User: The target is 3-oxoadipate CoA-transferase subunit A, from bacteria: MKDKTCANVEEALRGVESGAVIFVGGFGGSGIPARLLAGLLAKRDVNDLTLINNNAGAGETSFLALVACGRVSRIVCSYPRMPGNDVIRQRVQAGSLAVEVMPQGTLVERIRAGGAGMGPFYSPTGYGTPLAEGRETRVFGGRGYVLEQPLRADFAFIRAHRADPLGNLVYRRAQRNFGPVMCMAARSTIVEVDEIVPSGALDPDTIVTPSLFVHRLLGNPQ

The starting nanobody is: QVQLQESGGGLVQPGGSLRLSCAASGRIESNDQYSWFRQAPGKEREFVAVALSGGIFKFYADSVQGRFTVSRDDAKNTVYLQMNSLKPEDTAVYYCAIIKISPSSSRATYWGQGTQVTVSA

In silico complex, binder last:
């Protein structure tokens, strides 16, 4: 059993390179892995990033800075917040940022399918709307469906409440959100945790993400 | 892999209307991002309009808000810019741009060659 604890954010982010597709945990303003994002920002030679987050970063400072400096080429989300001075809107208007928007349920199910190793699947969401135009559709039992592709990432950046050194995760309240499905659908999952506890100290009944899906842990500096 | 050709430009009087077309040689997918830019002589290229997610979200430069409309016809594989209430300051070469959203780690932006719009009294 391997201790997955990283000494610092630089070690946690080793191998995150330009062109990476990254799941970013969080829902609304909750559960965003700010320390991993700040570390990514500090890797100045890493660009052409795809960031996948339900709320397009929800205004998190390092997420926005990555976008503002032109290092993010693509965002995938279900709610692209676009206020008047929104950095994301500005980069889109400059012609340098692609934003892909889909219904939240579609985003979750594409990630879940990716984590389950599934191929394409049919979903009723978006059938008969502009979202289905130019897409493959099919009728089953009198109900219309749209063909969706699974969504996978090179990395998942996740925030959790507690972990043991093996990478078993406990989430706190709304931190949980997209975390579990993103952990399963990423090639490498990197987790920043509020607290790392000794092996055996976690209540097994509270573990939501088993260690199998976690590759690196970044503890909170004490 | 995608070639873009704009058309529909020309000379028009102030207050007039034009519709620009941007025909694509390759398939425009429902999630692809399409936009219009313009460049007046001696000025930097400036943003005009963008459509995300097949046109579900549309944004315009303040100078054209309420006068211009970006749209797409999927069957014709063509992007449009409807320009109403044209003003002399709208005089420019107009460029279509399409960003292909790919599942791979890269994306590609394609630009048209431009079409001249001249608005003169």
């Amino acid at each position: 059993m391997k201790d997955k604890t990283c000494a610092n954010v630089e070690e946690a982010l080793r191998g995150v390179e330009s062109g990476a597709v990254i799941f970013v945990g969080g829902f609304g303003g909750s559960g965003i892995p700010a320390r991993l994002l700040a570390g990514l920002l500090a890797k100045r030679d890493v660009n052409d990033l795809t960031l996948i987050n339900n709320n397009a970063g929800a205004g998190e400072t390092s997420f926005l800075a990555l976008v503002a400096c032109g290092r993010v080429s693509r965002i995938v989300c279900s709610y692209p917040r676009m206020p008047g001075n929104d950095v994301i809107r500005q980069r889109v208007q400059a012609g340098s940022l692609a934003v892909e928007v889909m219904p939240q349920g579609t985003l979750v199910e594409r990630i879940r399918a990716g984590g389950a190793g599934m191929g394409p699947f049919y979903s009723p969401t978006g059938y008969g709307t502009p979202l289905a135009e130019g897409r493959e559709t099919r009728v089953f039992g009198g109900r219309g469906y749209v063909l969706e592709q699974p969504l996978r990432a090179d990395f998942a950046f996740i925030r959790a409440h507690r972990a043991d050194p093996l990478g078993n995760l406990v989430y706190r309240r709304a931190q949980r959100n997209f975390g579990p499905v993103m952990c399963m659908a990423a090639r490498s999952t990197i987790v920043e945790v509020d607290e790392i506890v000794p092996s055996g100290a976690l209540d097994p009944d509270t573990i939501v993400t088993p260690s199998l899906f976690v590759h690196r842990l970044l503890g909170n500096p004490q | 892999q995608v070639q873009l050709q704009e058309s529909g430009g020309g000379l028009v009087q102030p207050g007039g209307s034009l519709r620009l077309s941007c025909a694509a040689s390759g398939r425009i997918e429902s999630n692809d991002q399409y936009s219009w830019f313009r460049q007046a002589p001696g000025k930097e290229r400036e943003f005009v309009a963008v459509a995300l997610s097949g046109g579900i979200f549309k944004f315009y430069a303040d100078s054209v808000q309420g006068r211009f409309t970006v749209s797409r016809d999927d069957a014709k594989n063509t992007v449009y810019l409807q320009m109403n209430s044209l003003k002399p300051e709208d005089t420019a070469v107009y460029y279509c741009a399409i960003i292909k959203i790919s599942p791979s780690s890269s994306r590609a932006t394609y630009w048209g060659q431009g079409t001249q719009v001249t608005v003169s009294a």

How does it sit on the target?

Advisor: It lies against the target's strand from Ala98 to Val101. Binder Gln33 and Ser53 hydrogen-bond to the backbone there, while framework Phe37 and Phe47 rest on a neighbouring target helix. Every structure and effect described here comes from computational prediction, not measurement. Numbering is sequential along each chain, with no antibody scheme.

User: What happens to binding with N31R, in CDR1?

Advisor: Predicted binding improves greatly. Asn31 hydrogen-bonds to target Glu100, whereas Arg31 lies against it and forms a salt bridge. That pairing, with new contacts from binder Arg27 and Glu29, plausibly outweighs the like charge of nearby target Arg135. This mutant becomes the parent sequence.

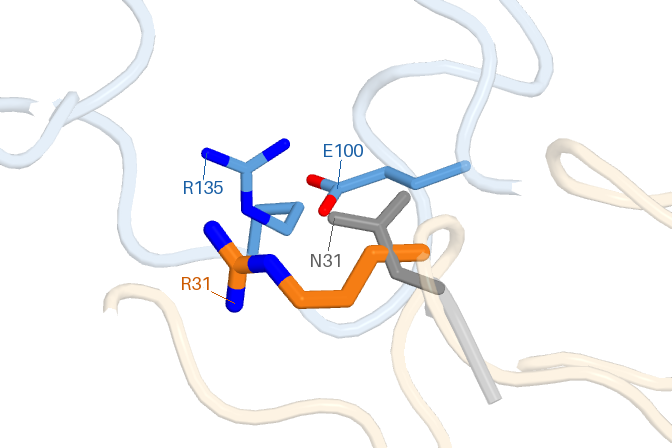
N31R beside target Glu100 and Arg135, with the old side chain gray, the new one orange and target residues blue. Throughout, dashed lines are the polar contacts of just the one model drawn; only those that persist from model to model count as bonds in the text.

User: Does the CDR2 mutant L52I bind more tightly than the parent sequence?

Advisor: No, predicted binding is essentially unchanged. Leu52 grazes target Val92 and Val99, and Ile52 settles against Val99. Either hydrophobic shape seems adequate, and Leu52 stays.

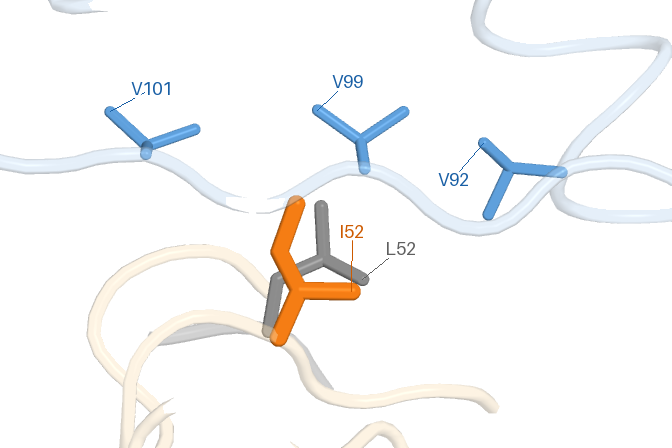
L52I with target Val92, Val99 and Val101.

User: Is Q33L in CDR1, with S105M in CDR3, worth pursuing?

Advisor: No, it is predicted to bind far worse. In the parent sequence, Gln33 hydrogen-bonds to the backbone of target Leu97 and Val99, and the binder's Ser105 backbone bonds to target Arg74. Leucine cannot make glutamine's side-chain bonds, but the mutant cannot be placed reliably, and either edit could be responsible.

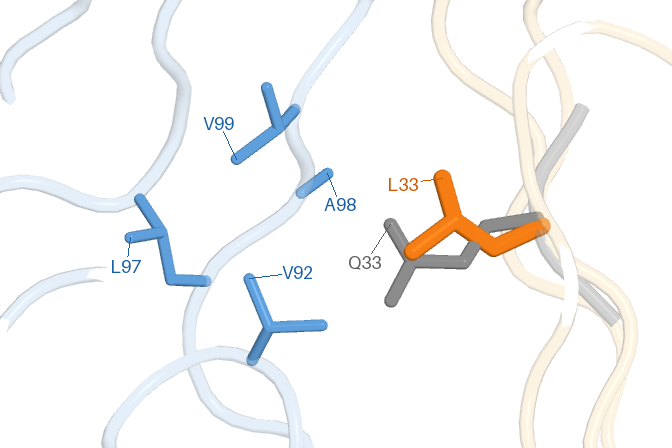
Q33L laid onto the earlier design's pose, with target Leu97, Ala98 and Val99.

User: How does binding respond to F57L in CDR2 plus R107N in CDR3?

Advisor: It is expected to improve. Phe57 rests on target Pro80, Arg81 and Val101, while Leu57 only skims that area. Arg107 contacts target Ser73 and bonds to the Ser96 backbone, while Asn107 brushes Ser73, Arg74 and Ala98. These lighter contacts do not explain the gain, though removing a positive charge near target Arg74 may help. Both edits are kept.

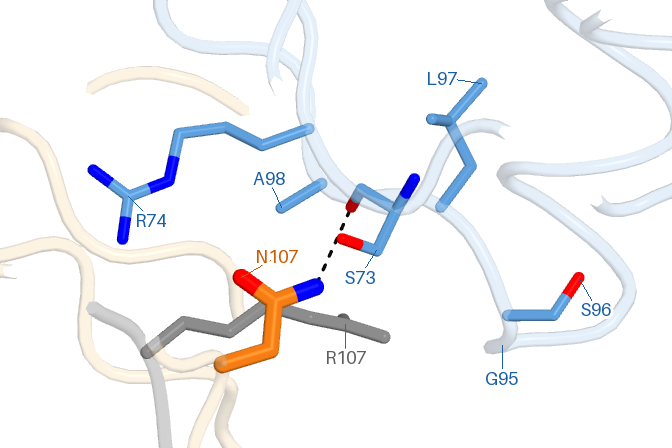
R107N with target Ser73, Arg74, Ser96 and Ala98.

User: Does F59Y, in CDR2, tighten binding?

Advisor: No, modelled binding is weaker. Phe59 lies against target Met82 and Arg89; Tyr59 keeps Arg89 but trades Met82 for Val92. The added hydroxyl may draw the ring away from a favorable methionine contact.

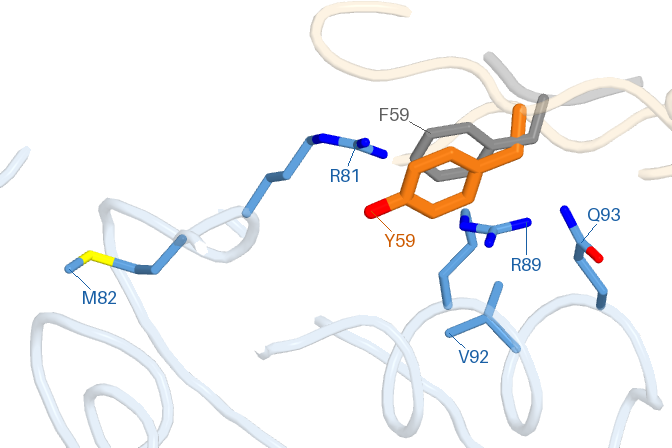
F59Y with target Met82, Arg89 and Val92.

User: Is there promise in E29M in CDR1 with N107Y in CDR3?

Advisor: No, predicted binding is far worse. Glu29 touches target Gly134 and Arg135, while Met29 shifts to Glu133 and Gly134, and neighbouring binder Ser30 rearranges its hydrogen bonds. Tyr107 makes fuller contact than asparagine, bonding to target Ser73 and leaning on Arg74 and Ala98. Losing a negative charge beside target Arg135 may hurt, but the edits are not tested separately.

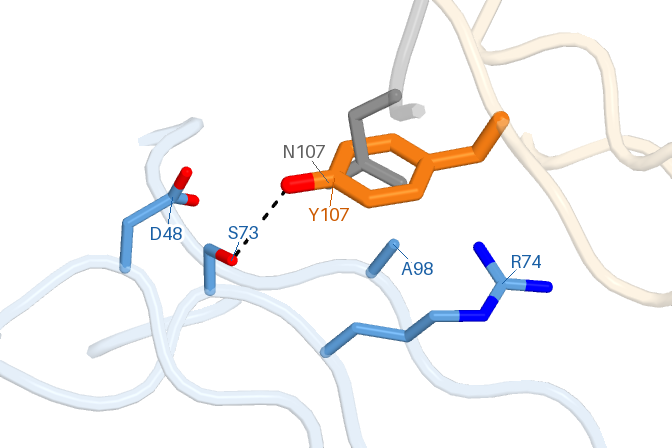
N107Y with target Ser73, Arg74 and Ala98, the old binder laid onto the new pose.

User: What does V50Y, in CDR2, do to binding?

Advisor: Binding is predicted to deteriorate sharply. Val50 sits on target Val92, and Tyr50 also reaches Gln93. However, binder Gln33 loses its bond to target Leu97, and binder Phe37 leaves target Ala94. The large ring probably wedges these neighbours away.

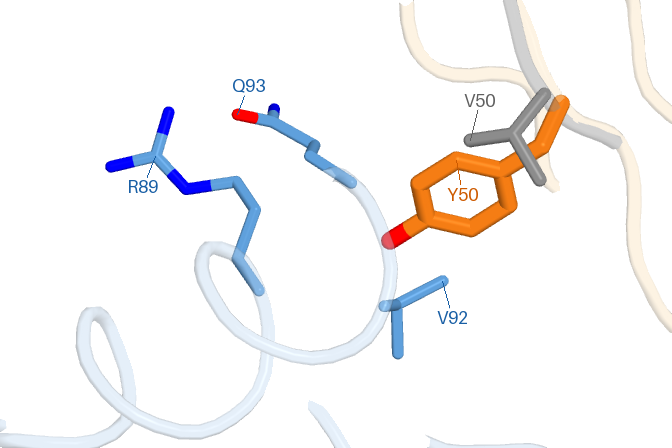
V50Y with target Arg89, Val92 and Gln93.

User: Does the CDR1 mutant with E29S and R31K bind more tightly?

Advisor: No, it is expected to bind more weakly. Ser29 keeps target Gly134 but loses Arg135. Lys31 lacks arginine's salt bridge to target Glu100, yet stays near the positive Arg110 and Arg135. Positive charge alone may therefore be insufficient here, although E29S could share the blame.

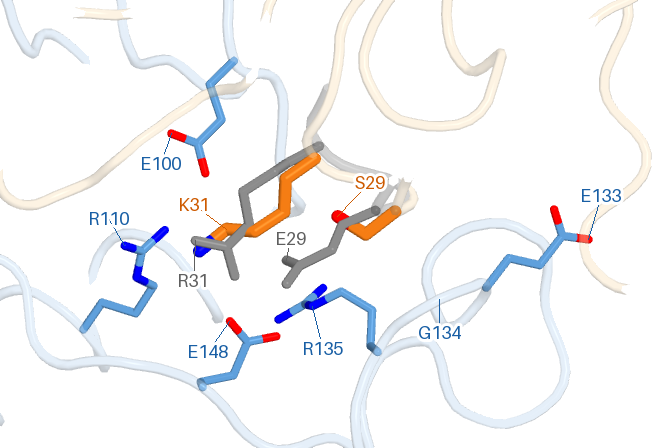
R31K and E29S with target Glu100, Arg110, Gly134 and Arg135.

User: Is L52I worth pursuing in the present parent sequence?

Advisor: Not for binding, which is again predicted to be about the same. Leu52 contacts target Val99, and Ile52 adds Val92 without evident benefit. Leu52 remains.

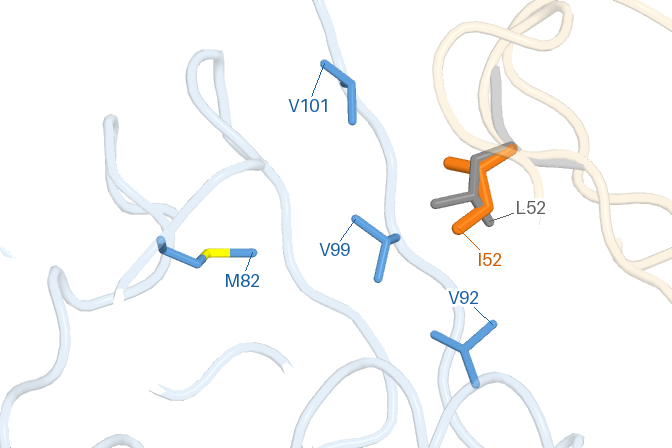
L52I with target Met82, Val92, Val99 and Val101.

User: What happens when the binder carries R31W in CDR1 and S53R in CDR2?

Advisor: Predicted binding falls steeply. In the parent sequence, Arg31 pairs with target Glu100 and Ser53 bonds to the target's Val101 backbone. Tryptophan cannot form that salt bridge, and arginine may be too large for serine's place. With no dependable pose for the mutant, both explanations remain guesses.

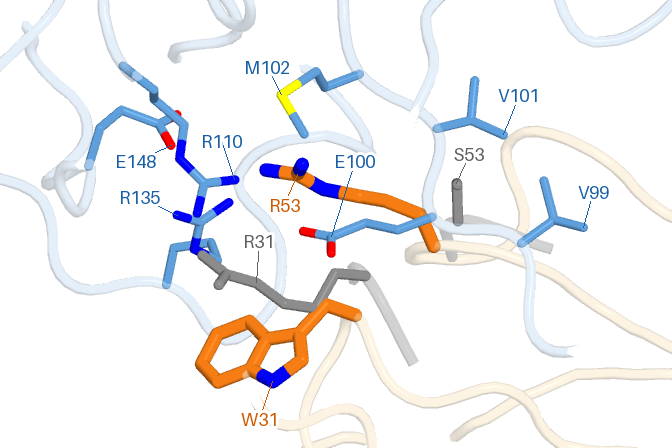
S53R and R31W with target Glu100, Val101, Arg110 and Arg135.

User: Does Q33Y alone give tighter binding?

Advisor: No, computed binding is far weaker, and the binder's placement is uncertain. Tyrosine probably cannot reproduce the bonds from glutamine's amide to the backbone of target Leu97 and Val99. This single edit suggests that losing Gln33 could also account for the result with Q33L and S105M.

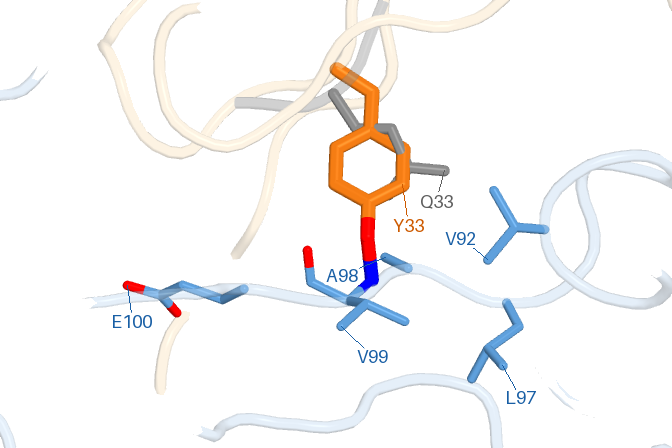
Q33Y with target Leu97, Ala98 and Val99.

User: Is the CDR2 pair S53T and L57K worth taking further?

Advisor: No, it is predicted to bind much worse. Thr53 preserves serine's hydrogen bond and contact with target Val101. Lys57 replaces leucine's light hydrophobic contacts with a positive charge near target Arg81. Repulsion is the likelier cause, though neither edit is isolated.

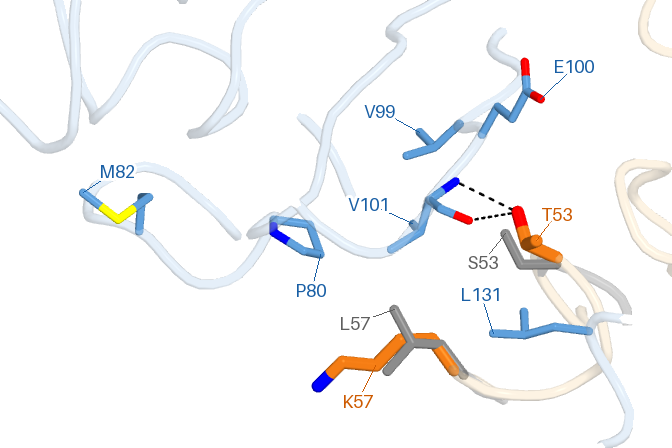
S53T and L57K with target Pro80, Met82 and Val101.

User: How does I101L, in CDR3, affect binding?

Advisor: Binding is expected to improve. Binder Ile101 touches target Ala98 and Glu100, whereas Leu101 touches Arg74 and Glu100. Moving the branch outward may fit it better against the carbon portions of those long side chains. The edit joins the parent sequence.

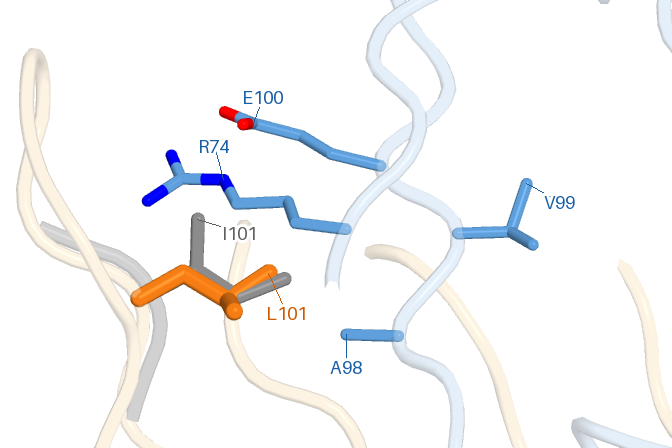
I101L with target Arg74, Ala98 and Glu100.

User: Does the CDR2 mutant I56V hold the target more tightly?

Advisor: No, modelled binding hardly changes. Both side chains rest on target Leu131, so the extra carbon appears dispensable. Ile56 stays.

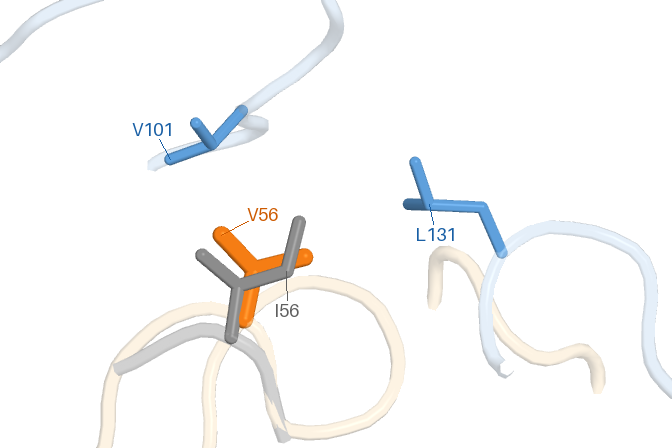
I56V with target Val101 and Leu131.

User: Is P103D with T109H, both in CDR3, worth pursuing?

Advisor: Yes, it is predicted to bind better. Pro103 touches target Gln149, while Asp103 forms a salt bridge with target Arg110, despite approaching the negative Glu100. Thr109 has no consistent contact, and His109 just reaches target Gly95. Binder Ser30 also loses some contacts. The salt bridge plausibly drives the gain, but the edits come together, and both are kept.

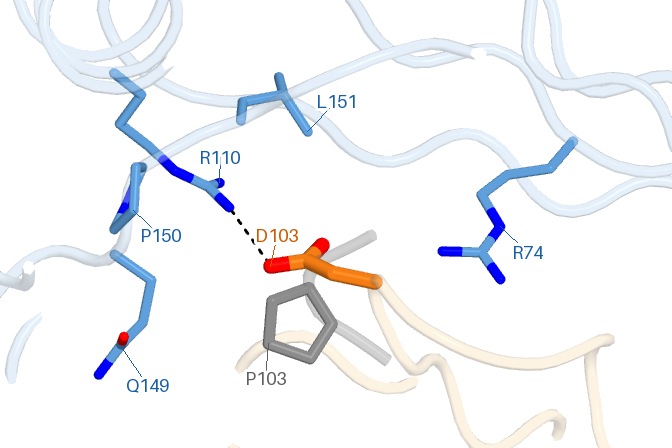
P103D with target Arg74, Arg110 and Gln149.

User: Which design is best overall?

Advisor: The one carrying N31R, F57L, I101L, P103D, R107N and T109H: QVQLQESGGGLVQPGGSLRLSCAASGRIESRDQYSWFRQAPGKEREFVAVALSGGILKFYADSVQGRFTVSRDDAKNTVYLQMNSLKPEDTAVYYCAIIKLSDSSSNAHYWGQGTQVTVSA

It is predicted to bind far better than the starting design, with a confidently modelled interface.

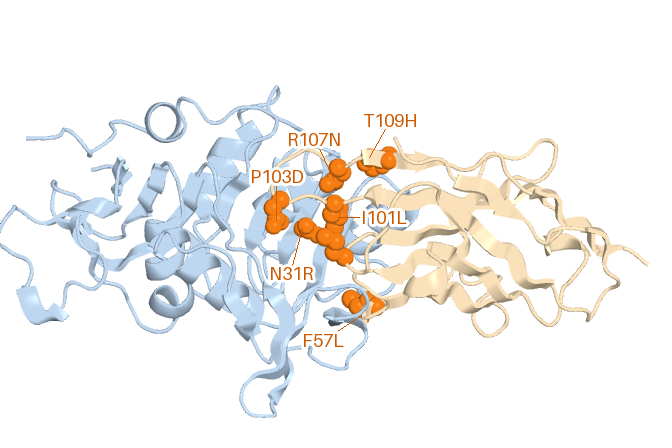
The final complex, with the target pale blue, the binder pale orange and side chains that differ from the start as orange spheres.

User: What does this target want from a binder?

Advisor: The predictions favor polar side chains that bond to its exposed backbone: binder Gln33 to target Leu97 and Val99, and binder Ser53 to target Val101. They also favor binder Arg31 opposite target Glu100 and, less certainly, binder Asp103 opposite target Arg110. In the final design, the binder's neutral Asn107 hydrogen-bonds to target Ser73 and Arg74.

Around these anchors they favor hydrophobic binder residues of fitting size: a small Val50, Leu101 over isoleucine, and Phe59 over tyrosine. Binder positions 52 and 56 tolerate the similar aliphatic residues tried. The predictions argue against replacing Gln33 or putting a large ring at position 50. On the weaker evidence of paired edits, they also discourage giving up the binder's Glu29 or Arg31, or placing a positive charge at position 57.